# A nanobody against a WSC domain-containing protein

A histidine followed by a glutamate and a leucine marks one loop of the target, a WSC domain-containing protein from Psathyrellaceae. The sequence studied here may be a single domain of that protein.

Target sequence: MTIEKCIASCDAAEYKYAGLEFGNCDSVIQEPGAEVEATDCAMTCTGNANQTCGGPSRLNIFDSGRPAPQTVQALEVATGTWNYTGCYTDTAAGRTLSFGINIPGGATVESCTAACTASSAGPFPLSGVENRNECWCGHELGETADLVAHEQCRGVCTADHSQFCGNANRISVYTFTPSAEPPAPVCQSGKVSNFTLVAEYKEPEEGGPTSVNLKVVAVEMASNVVWTILSVCFWPYRC

Starting nanobody (VHH): QVQLVESGGGLVQPGRSLRLSCAASGYILSYYGTAWYRQAPGKQRELVASINYDGTINYADSVKGRFTISRDNGKNTVYLQMNSLKPEDTAVYYCNVGRRIYWGQGTQVTVSS

Computed backbone of the complex, before any changes:
């Protein structure tokens, strides 16, 4: 590894900073620490012994002049706005958002919020980016989620080096504020085996022990009206 | 920009009923679970009733059979019907949407003979 190879690699990937530590190249994913003496960064580079490539827990840092990465504060989409809500703790034992989505190439705030909206398990009104490339979705914050300082979520997104995507065990959470009524649920119409849709009903009020969140579908089978298809269009806002 | 406005609180005698309402701005109830919490003086805030995002309803043991949570997505409003009120039900009642995300300002319920 040489300084030139590290700078070229980080610049081609559009990082602001290139760092060298122990002869290794790092894309600096956080603001640099305190400046130290040049003698603290005196380890030779493996690819050129005339160059210094940092030291133990010490980085030589080169600045590309690119704008600093930022936390995306808001993202406007056709149906509303995703707003940054904060940096939260997250662990495998106590997930802050429970639904993971794999995004090829790594998540960005844009791709994660879009994926959480479009998911067949959703739409999810909460999105979170974590560990520089992960996307998580949910309907509520987990019980163990604690708000922490924003600085703990300054991991640069691997897929977009202009923005932050949380950090290790730190999730940047985005909350959806709708600006339009969600589309009316589209009930599955037509036949289910030997059953035919004959009617749709809308509940006057959702919830409560005397009311149920359903769209009652009357079905006929051969000689009887025997089965209500209560579950066909039952799940929230599907019917 | 999201607002939750509770109403329907007041002073009532034991055994009487009240209906609390929480009006939500926008279409937020279409996306989030809802709940009512209460906080009596000197006590921690406690869950009273909830409707999860999937429509599942839960009640605290102390209110089961007396209180009913419901919502009307067309009016973007969540309700708490409180029957057979007891002095122990005296508290500030809070509307909550999205668990710890959106809170109302609270409405006082006082049950006193």
């Amino acid at each position: 590894m040489t300084i030139e190879k590290c700078i070229a690699s980080c610049d081609a990937a559009e990082y602001k900073y290139a760092g060298l530590e122990f002869g290794n190249c790092d894309s600096v994913i956080q603001e640099p620490g305190a400046e130290v003496e040049a003698t603290d960064c005196a380890m030779t580079c493996t690819g050129n012994a005339n160059q210094t490539c940092g030291g133990p827990s010490r980085l030589n840092i080169f600045d590309s002049g690119r704008p600093a990465p930022q936390t995306v504060q808001a993202l406007e989409v056709a149906t509303g706005t995703w707003n940054y809500t904060g940096c939260y703790t997250d662990t495998a034992a106590g997930r802050t958002l429970s639904f993971g989505i794999n995004i090829p190439g790594g998540a960005t705030v844009e791709s994660c919020t879009a994926a959480c909206t479009a998911s067949s398990a959703g739409p999810f009104p909460l999105s979170g980016v974590e560990n520089r490339n992960e996307c998580w979705c949910g309907h509520e914050l987990g019980e163990t989620a604690d708000l922490v300082a924003h600085e703990q979520c300054r991991g640069v997104c691997t897929a977009d080096h202009s923005q932050f995507c949380g950090n290790a065990n730190r999730i940047s959470v985005y909350t959806f504020t709708p600006s339009a009524e969600p589309p009316a649920p589209v009930c599955q119409s037509g036949k289910v085996s030997n059953f035919t849709l004959v009617a749709e009903y809308k509940e006057p009020e959702e919830g409560g022990p005397t009311s149920v969140n359903l769209k009652v579908v009357a079905v006929e089978m051969a000689s009887n009206v025997v089965w209500t298809i209560l579950s066909v269009c039952f799940w929230p806002y599907r019917c | 920009q999201v607002q939750l406005v509770e109403s329907g609180g007041g002073l009532v005698q034991p055994g009487r009923s009240l209906r609390l309402s929480c009006a939500a701005s926008g279409y937020i109830l279409s996306y989030y679970g809802t709940a009512w919490y209460r906080q009596a003086p000197g006590k921690q805030r406690e869950l009273v009733a909830s409707i999860n995002y999937d429509g599942t309803i839960n009640y605290a043991d102390s209110v089961k059979g007396r209180f009913t949570i419901s919502r009307d997505n067309g009016k973007n409003t969540v309700y708490l019907q409180m029957n057979s009120l007891k002095p122990e039900d005296t508290a500030v009642y809070y509307c909550n949407v999205g668990r710890r995300i959106y809170w109302g300002q609270g409405t006082q319920v006082t049950v006193s003979s």

All structures and binding outcomes below are computational predictions, and none has been tested by experiment. Residues are numbered sequentially along each chain, without an antibody numbering scheme. Each candidate is built from and compared with the parent, the best design up to that point. The first parent is the starting nanobody, which has no reliably modelled position on the target.

## The CDR1 aromatics and CDR3 position 99

For the p.Tyr31Val variant, the predicted strength of binding shrinks. A small branched side chain replaces a CDR1 aromatic ring, but neither version docks convincingly, so no contact accounts for the decline. Tyr31 stays.

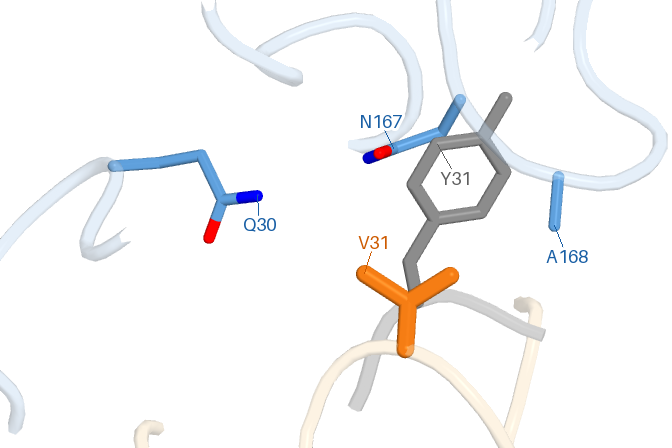
Close-up of p.Tyr31Val with target Gln30, Asn167 and Ala168, the old binder laid onto the new pose (old side chain gray, new one orange, target residues blue). In every panel, a dashed line is a polar contact in that particular model; the description keeps to bonds found in a majority of the models.

The p.Tyr31Phe candidate is likely a poorer binder than the parent. It keeps the ring and removes only the hydroxyl, yet its placement is also uncertain and offers no structural explanation. The mutation is dropped.

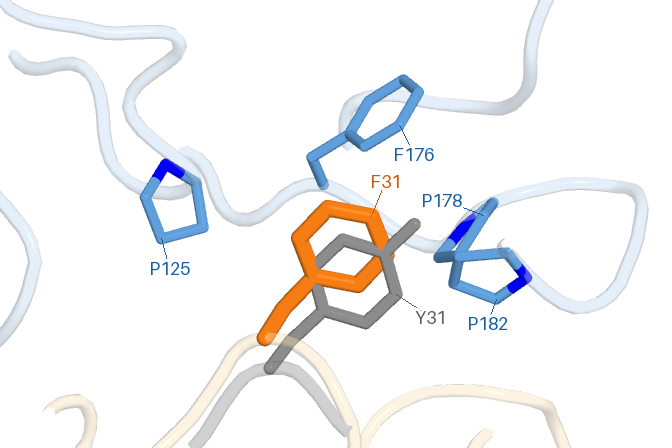
The p.Tyr31Phe mutation with target Pro125, Phe176, Pro178 and Pro182.

For p.Tyr32Phe, predicted binding is flat. Removing the hydroxyl from this neighbouring CDR1 tyrosine leaves the docking unresolved, and the parent is retained.

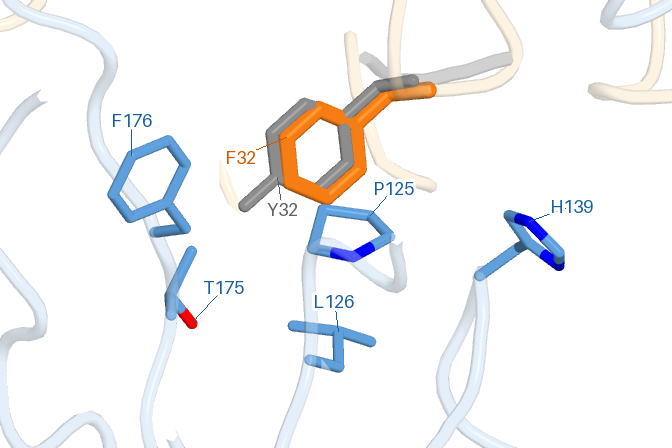
The p.Tyr32Phe mutation with target Pro125, Leu126, His139, Thr175 and Phe176.

With p.Tyr32Leu, computed binding is essentially unchanged. The model now rests the binder's Leu32 against target Pro125 and Leu126, a reasonable nonpolar setting for leucine. This contact brings no clear advantage, and Tyr32 remains.

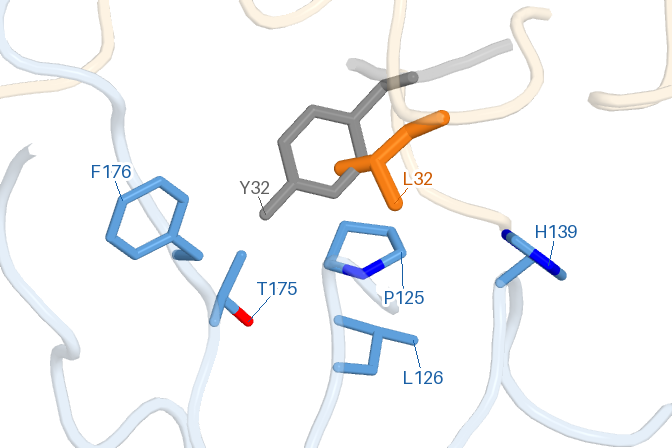
The p.Tyr32Leu mutation with target Pro125, Leu126, His139, Thr175 and Phe176.

The p.Arg99Tyr mutation lowers the predicted strength of binding. It takes a positive charge from CDR3, which could matter against an acidic target, although no dependable pose exists to support that reading. Arg99 is kept.

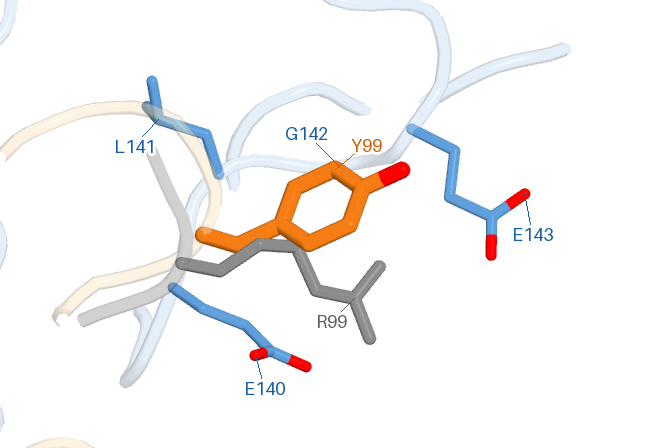
The p.Arg99Tyr mutation with target Glu140, Leu141, Gly142 and Glu143.

## The two ends of CDR1

Placing p.Tyr27Glu in the binder likely gives a poorer binder than the parent. An acid replaces an aromatic at the start of CDR1, but with both complexes poorly defined the cause is unknown. The candidate is set aside.

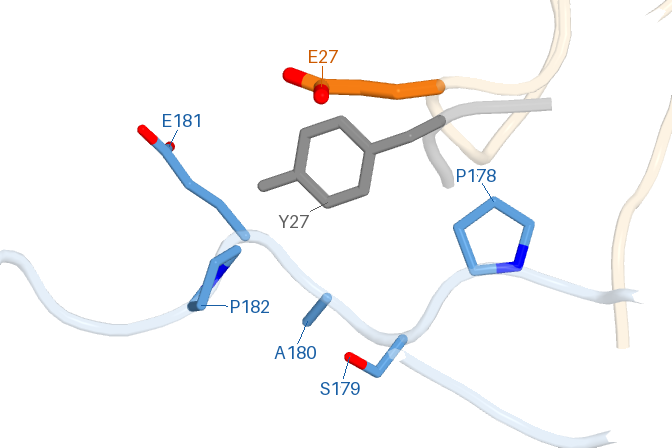
The p.Tyr27Glu mutation with target Pro178, Ser179, Ala180, Glu181 and Pro182.

For p.Gly33Asn, predicted binding is sharply up, and a well-defined complex appears. The binder's Asn33 forms a backbone-to-backbone hydrogen bond with target His139, and both hydrogen bonds to and packs against target Glu140. Its amide is a suitable donor for a carboxylate, and replacing flexible glycine may also steady the loop. This candidate becomes the parent.

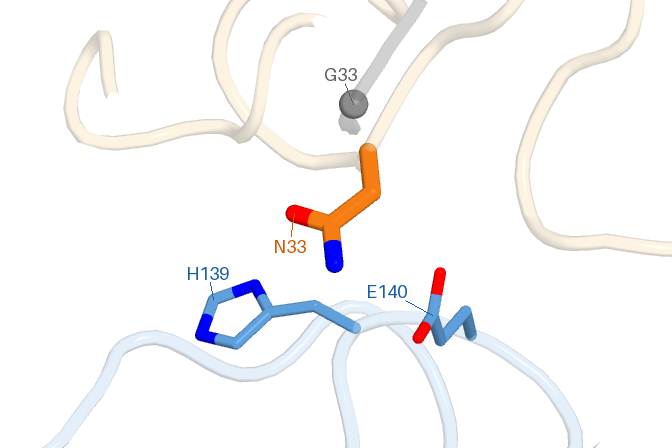
The p.Gly33Asn mutation with target His139 and Glu140.

The combination of p.Ile28Arg, p.Ser30Ala, p.Tyr53Val and p.Asp54Leu greatly weakens computed binding. In the parent, Ile28 and Ser30 of CDR1 lie against target Pro178 and Pro182 respectively. In CDR2, Tyr53 rests on target His139, while Asp54 only grazes target Trp235 and Pro236. The candidate loses its defined pose altogether. Disrupted packing on the proline and histidine rings is a plausible cause, but no single mutation can be blamed, and none is kept.

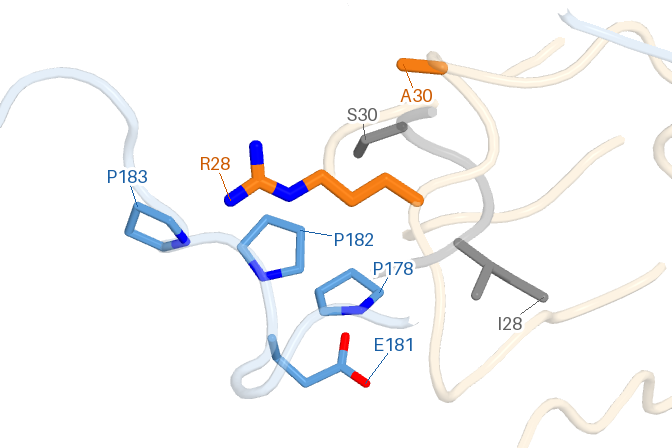
The p.Ile28Arg and p.Ser30Ala mutations with target Pro178, Glu181, Pro182 and Pro183.

## CDR3 and the loop around target Leu141

For the p.Ile101Leu variant, the predicted strength of binding grows. The binder's Ile101 packs against target Leu126, Leu141 and Thr175, whereas Leu101 touches only the leucines. Next door, the binder's Arg100 gains packing and a backbone-to-backbone hydrogen bond with target Leu141. Moving the side-chain branch away from the main chain may let CDR3 settle closer. The gain comes even though framework Asp72 now approaches the like-charged target Glu205. Leu101 is carried forward.

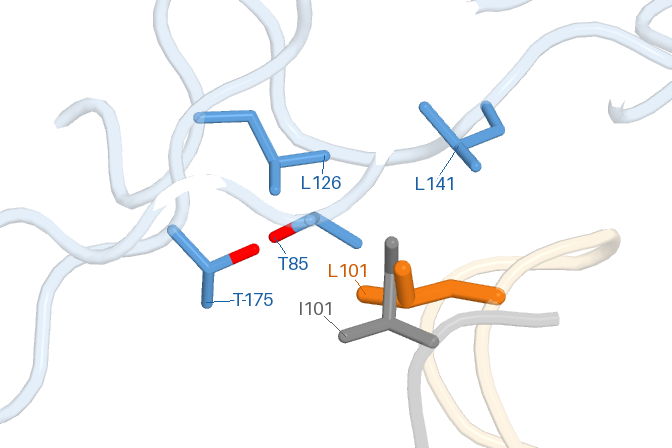
The p.Ile101Leu mutation with target Thr85, Leu126, Leu141 and Thr175.

The p.Arg100Tyr candidate is likely a poorer binder than the parent. Arg100 of CDR3 runs along target Leu141, Glu143 and Ala145, hydrogen bonds to the backbone of each, and forms a salt bridge with target Asp146. Tyrosine keeps the packing on Leu141 and Glu143 and the bond to Glu143, but loses the rest. The binder's Arg99 picks up a hydrogen bond to the Leu141 backbone, apparently too little to make up for a long, charged donor at position 100. Arg100 stays.

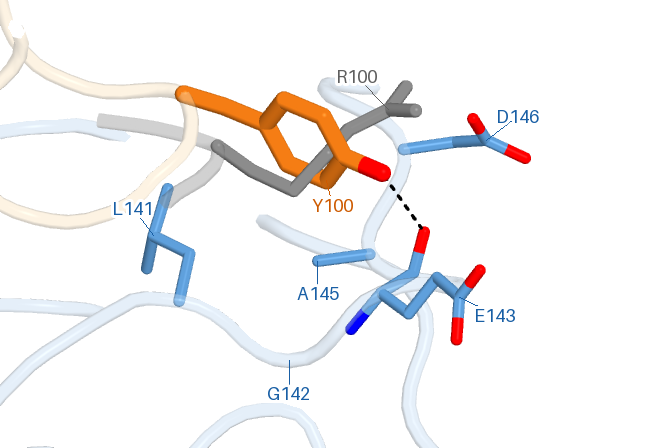
The p.Arg100Tyr mutation with target Leu141, Gly142, Glu143, Ala145 and Asp146.

## Contacts shared among the CDRs

For p.Ile28Pro, p.Asn33Tyr, p.Asp54Glu and p.Gly98Ala together, predicted binding is far down. The binder's Pro28 gives up the contact with target Pro178. Tyr33 still leans on target Glu140 but lacks the hydrogen bonds that Asn33 makes there and to His139. Position 54 has no stable contact with either acid. Ala98 keeps glycine's backbone bond to target Leu141 and adds packing on Glu140.

Elsewhere in the binder, Tyr27 meets target Phe176 and Asp72 leaves target Glu205, but Arg100 loses its backbone bond to Leu141. The lost hydrogen bonds may outweigh the new packing, though the mutations cannot be judged separately. The parent stands.

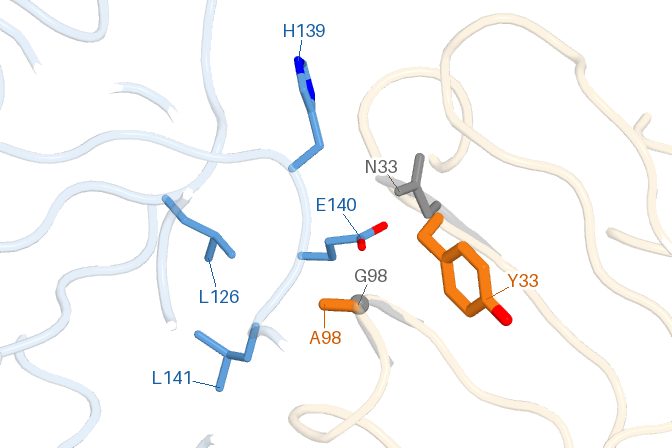
The p.Gly98Ala and p.Asn33Tyr mutations with target Leu126, His139, Glu140 and Leu141.

With p.Tyr31Leu, p.Tyr32Phe, p.Asp54Tyr and p.Tyr102Gln, computed binding improves. The binder's Leu31 no longer reaches target Pro123, but preserves the packing on Pro125 and the main-chain hydrogen bond to His139. Phe32 sits on target Pro125 and Leu126, as tyrosine does. Tyr54 brushes target Ala121, where aspartate has no lasting contact, and Gln102 gives up a marginal touch on target Thr175.

The unmutated Tyr53 of CDR2 also gains a hydrogen bond to the backbone of target Gly122. A small adjustment of CDR1 and CDR2 may underlie the improvement, but the credit belongs to the set. All of these mutations pass into the new parent.

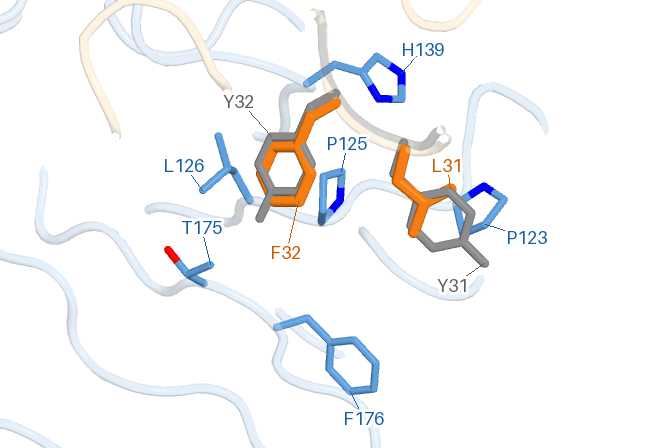
The p.Tyr32Phe and p.Tyr31Leu mutations with target Pro123, Pro125, Leu126, His139, Thr175 and Phe176.

For the variant carrying p.Asn33Thr, p.Tyr59Asn, p.Arg100Tyr and p.Leu101Val, the predicted strength of binding falls. The binder's Thr33 retains the backbone pairing with target His139 and the packing on Glu140, but not the hydrogen bond to Glu140. Tyr100 again lacks the salt bridge to target Asp146 and the bonds to the Leu141 and Ala145 backbones. Val101 still touches target Leu126 and Leu141, and position 59 stays clear of the interface.

The pose shifts, bringing the binder's Phe32 onto target Thr175, while its Arg99 trades packing on Glu140 for packing and hydrogen bonding at Leu141. Since p.Arg100Tyr is unfavourable alone, it probably contributes here. The candidate is discarded.

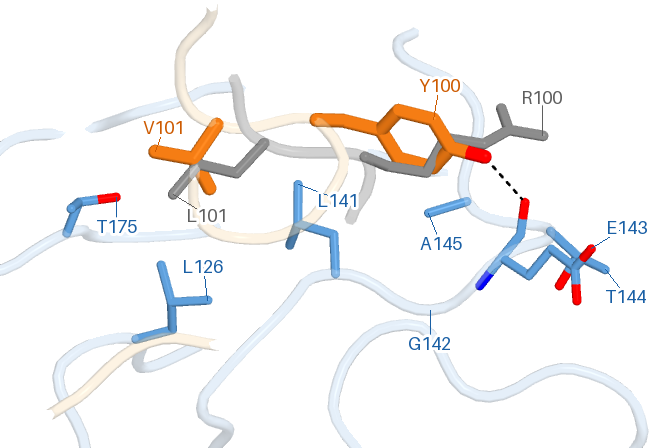
The p.Arg100Tyr and p.Leu101Val mutations with target Leu126, Leu141, Gly142, Glu143, Thr144, Ala145 and Thr175.

## The surface around target Gly122 and Pro125

The p.Tyr53Ile candidate is likely a much poorer binder than the parent. Isoleucine in CDR2 still packs on target His139, but the hydrogen bond to the backbone of target Gly122 disappears. Nonpolar bulk therefore seems insufficient where tyrosine offers both a flat ring and a far-reaching hydroxyl. Tyr53 is retained.

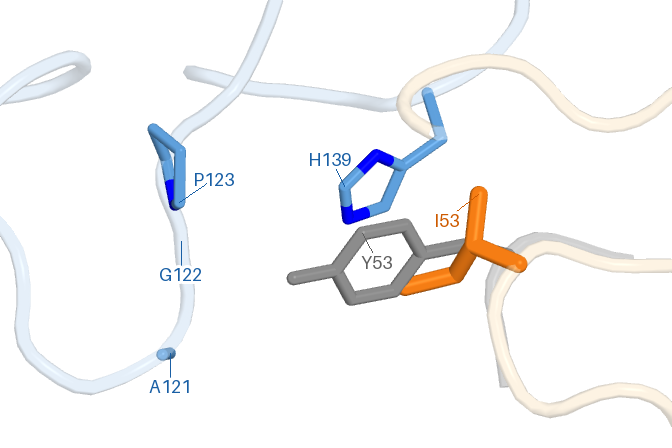
The p.Tyr53Ile mutation with target Ala121, Gly122, Pro123 and His139.

For p.Phe32Tyr, predicted binding is steeply down. The binder's Phe32 lies on target Pro125 and Leu126, and restoring the hydroxyl leaves no trustworthy pose. A polar group may be hard to accommodate there, but any such penalty depends on context: the two residues perform alike in the starting nanobody, and Tyr32 packs on this same patch in an earlier parent. Phe32 stays.

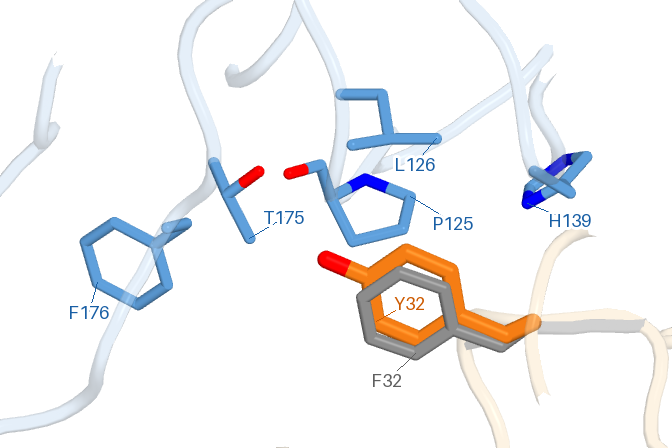
The p.Phe32Tyr variant laid onto the parent's pose, with target Pro125, Leu126, His139, Thr175 and Phe176.

## The interface as a whole

The best design overall carries p.Tyr31Leu, p.Tyr32Phe, p.Gly33Asn, p.Asp54Tyr, p.Ile101Leu and p.Tyr102Gln. It has a confidently modelled interface and is predicted to bind far better than the starting nanobody.

Final sequence: QVQLVESGGGLVQPGRSLRLSCAASGYILSLFNTAWYRQAPGKQRELVASINYYGTINYADSVKGRFTISRDNGKNTVYLQMNSLKPEDTAVYYCNVGRRLQWGQGTQVTVSS

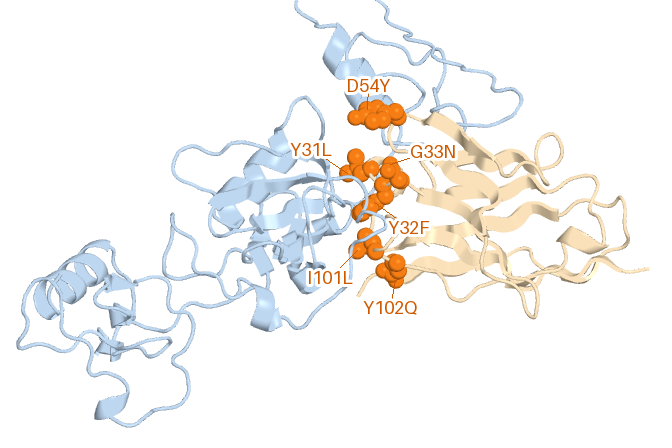
The whole final complex, with the target pale blue, the binder pale orange and the side chains that differ from the start as orange spheres.

The predictions favour a binder that follows the target loop from His139 to Asp146, pairing with its backbone through positions 33, 98 and 100. Asparagine at 33 supplies a hydrogen bond to target Glu140, while Arg99 and Arg100 form salt bridges with target Glu140 and Asp146 respectively. Tyrosine is favoured at 53, where it spans target His139 and Gly122.

Beside this polar core, the models favour nonpolar packing: Phe32 on target Pro125 and Leu126, and Leu101 on target Leu126 and Leu141. Leu31 on target Pro125, Ile28 on Pro178 and Tyr27 on Thr175 extend the surface, although the benefit of Leu31 is not isolated. A further patch, not probed by mutation, sets the binder's Arg19, Ser70 and Tyr79 against target Glu205, its Ile51 and Arg71 against Glu206, and its Ile57 against Gly207.

The predictions argue against glycine at 33, isoleucine at 53, tyrosine in place of either CDR3 arginine and, in the final setting, tyrosine at 32. They favour preserving the hydrogen bonds and positive charges along the acidic loop, since packing alone does not appear to replace them.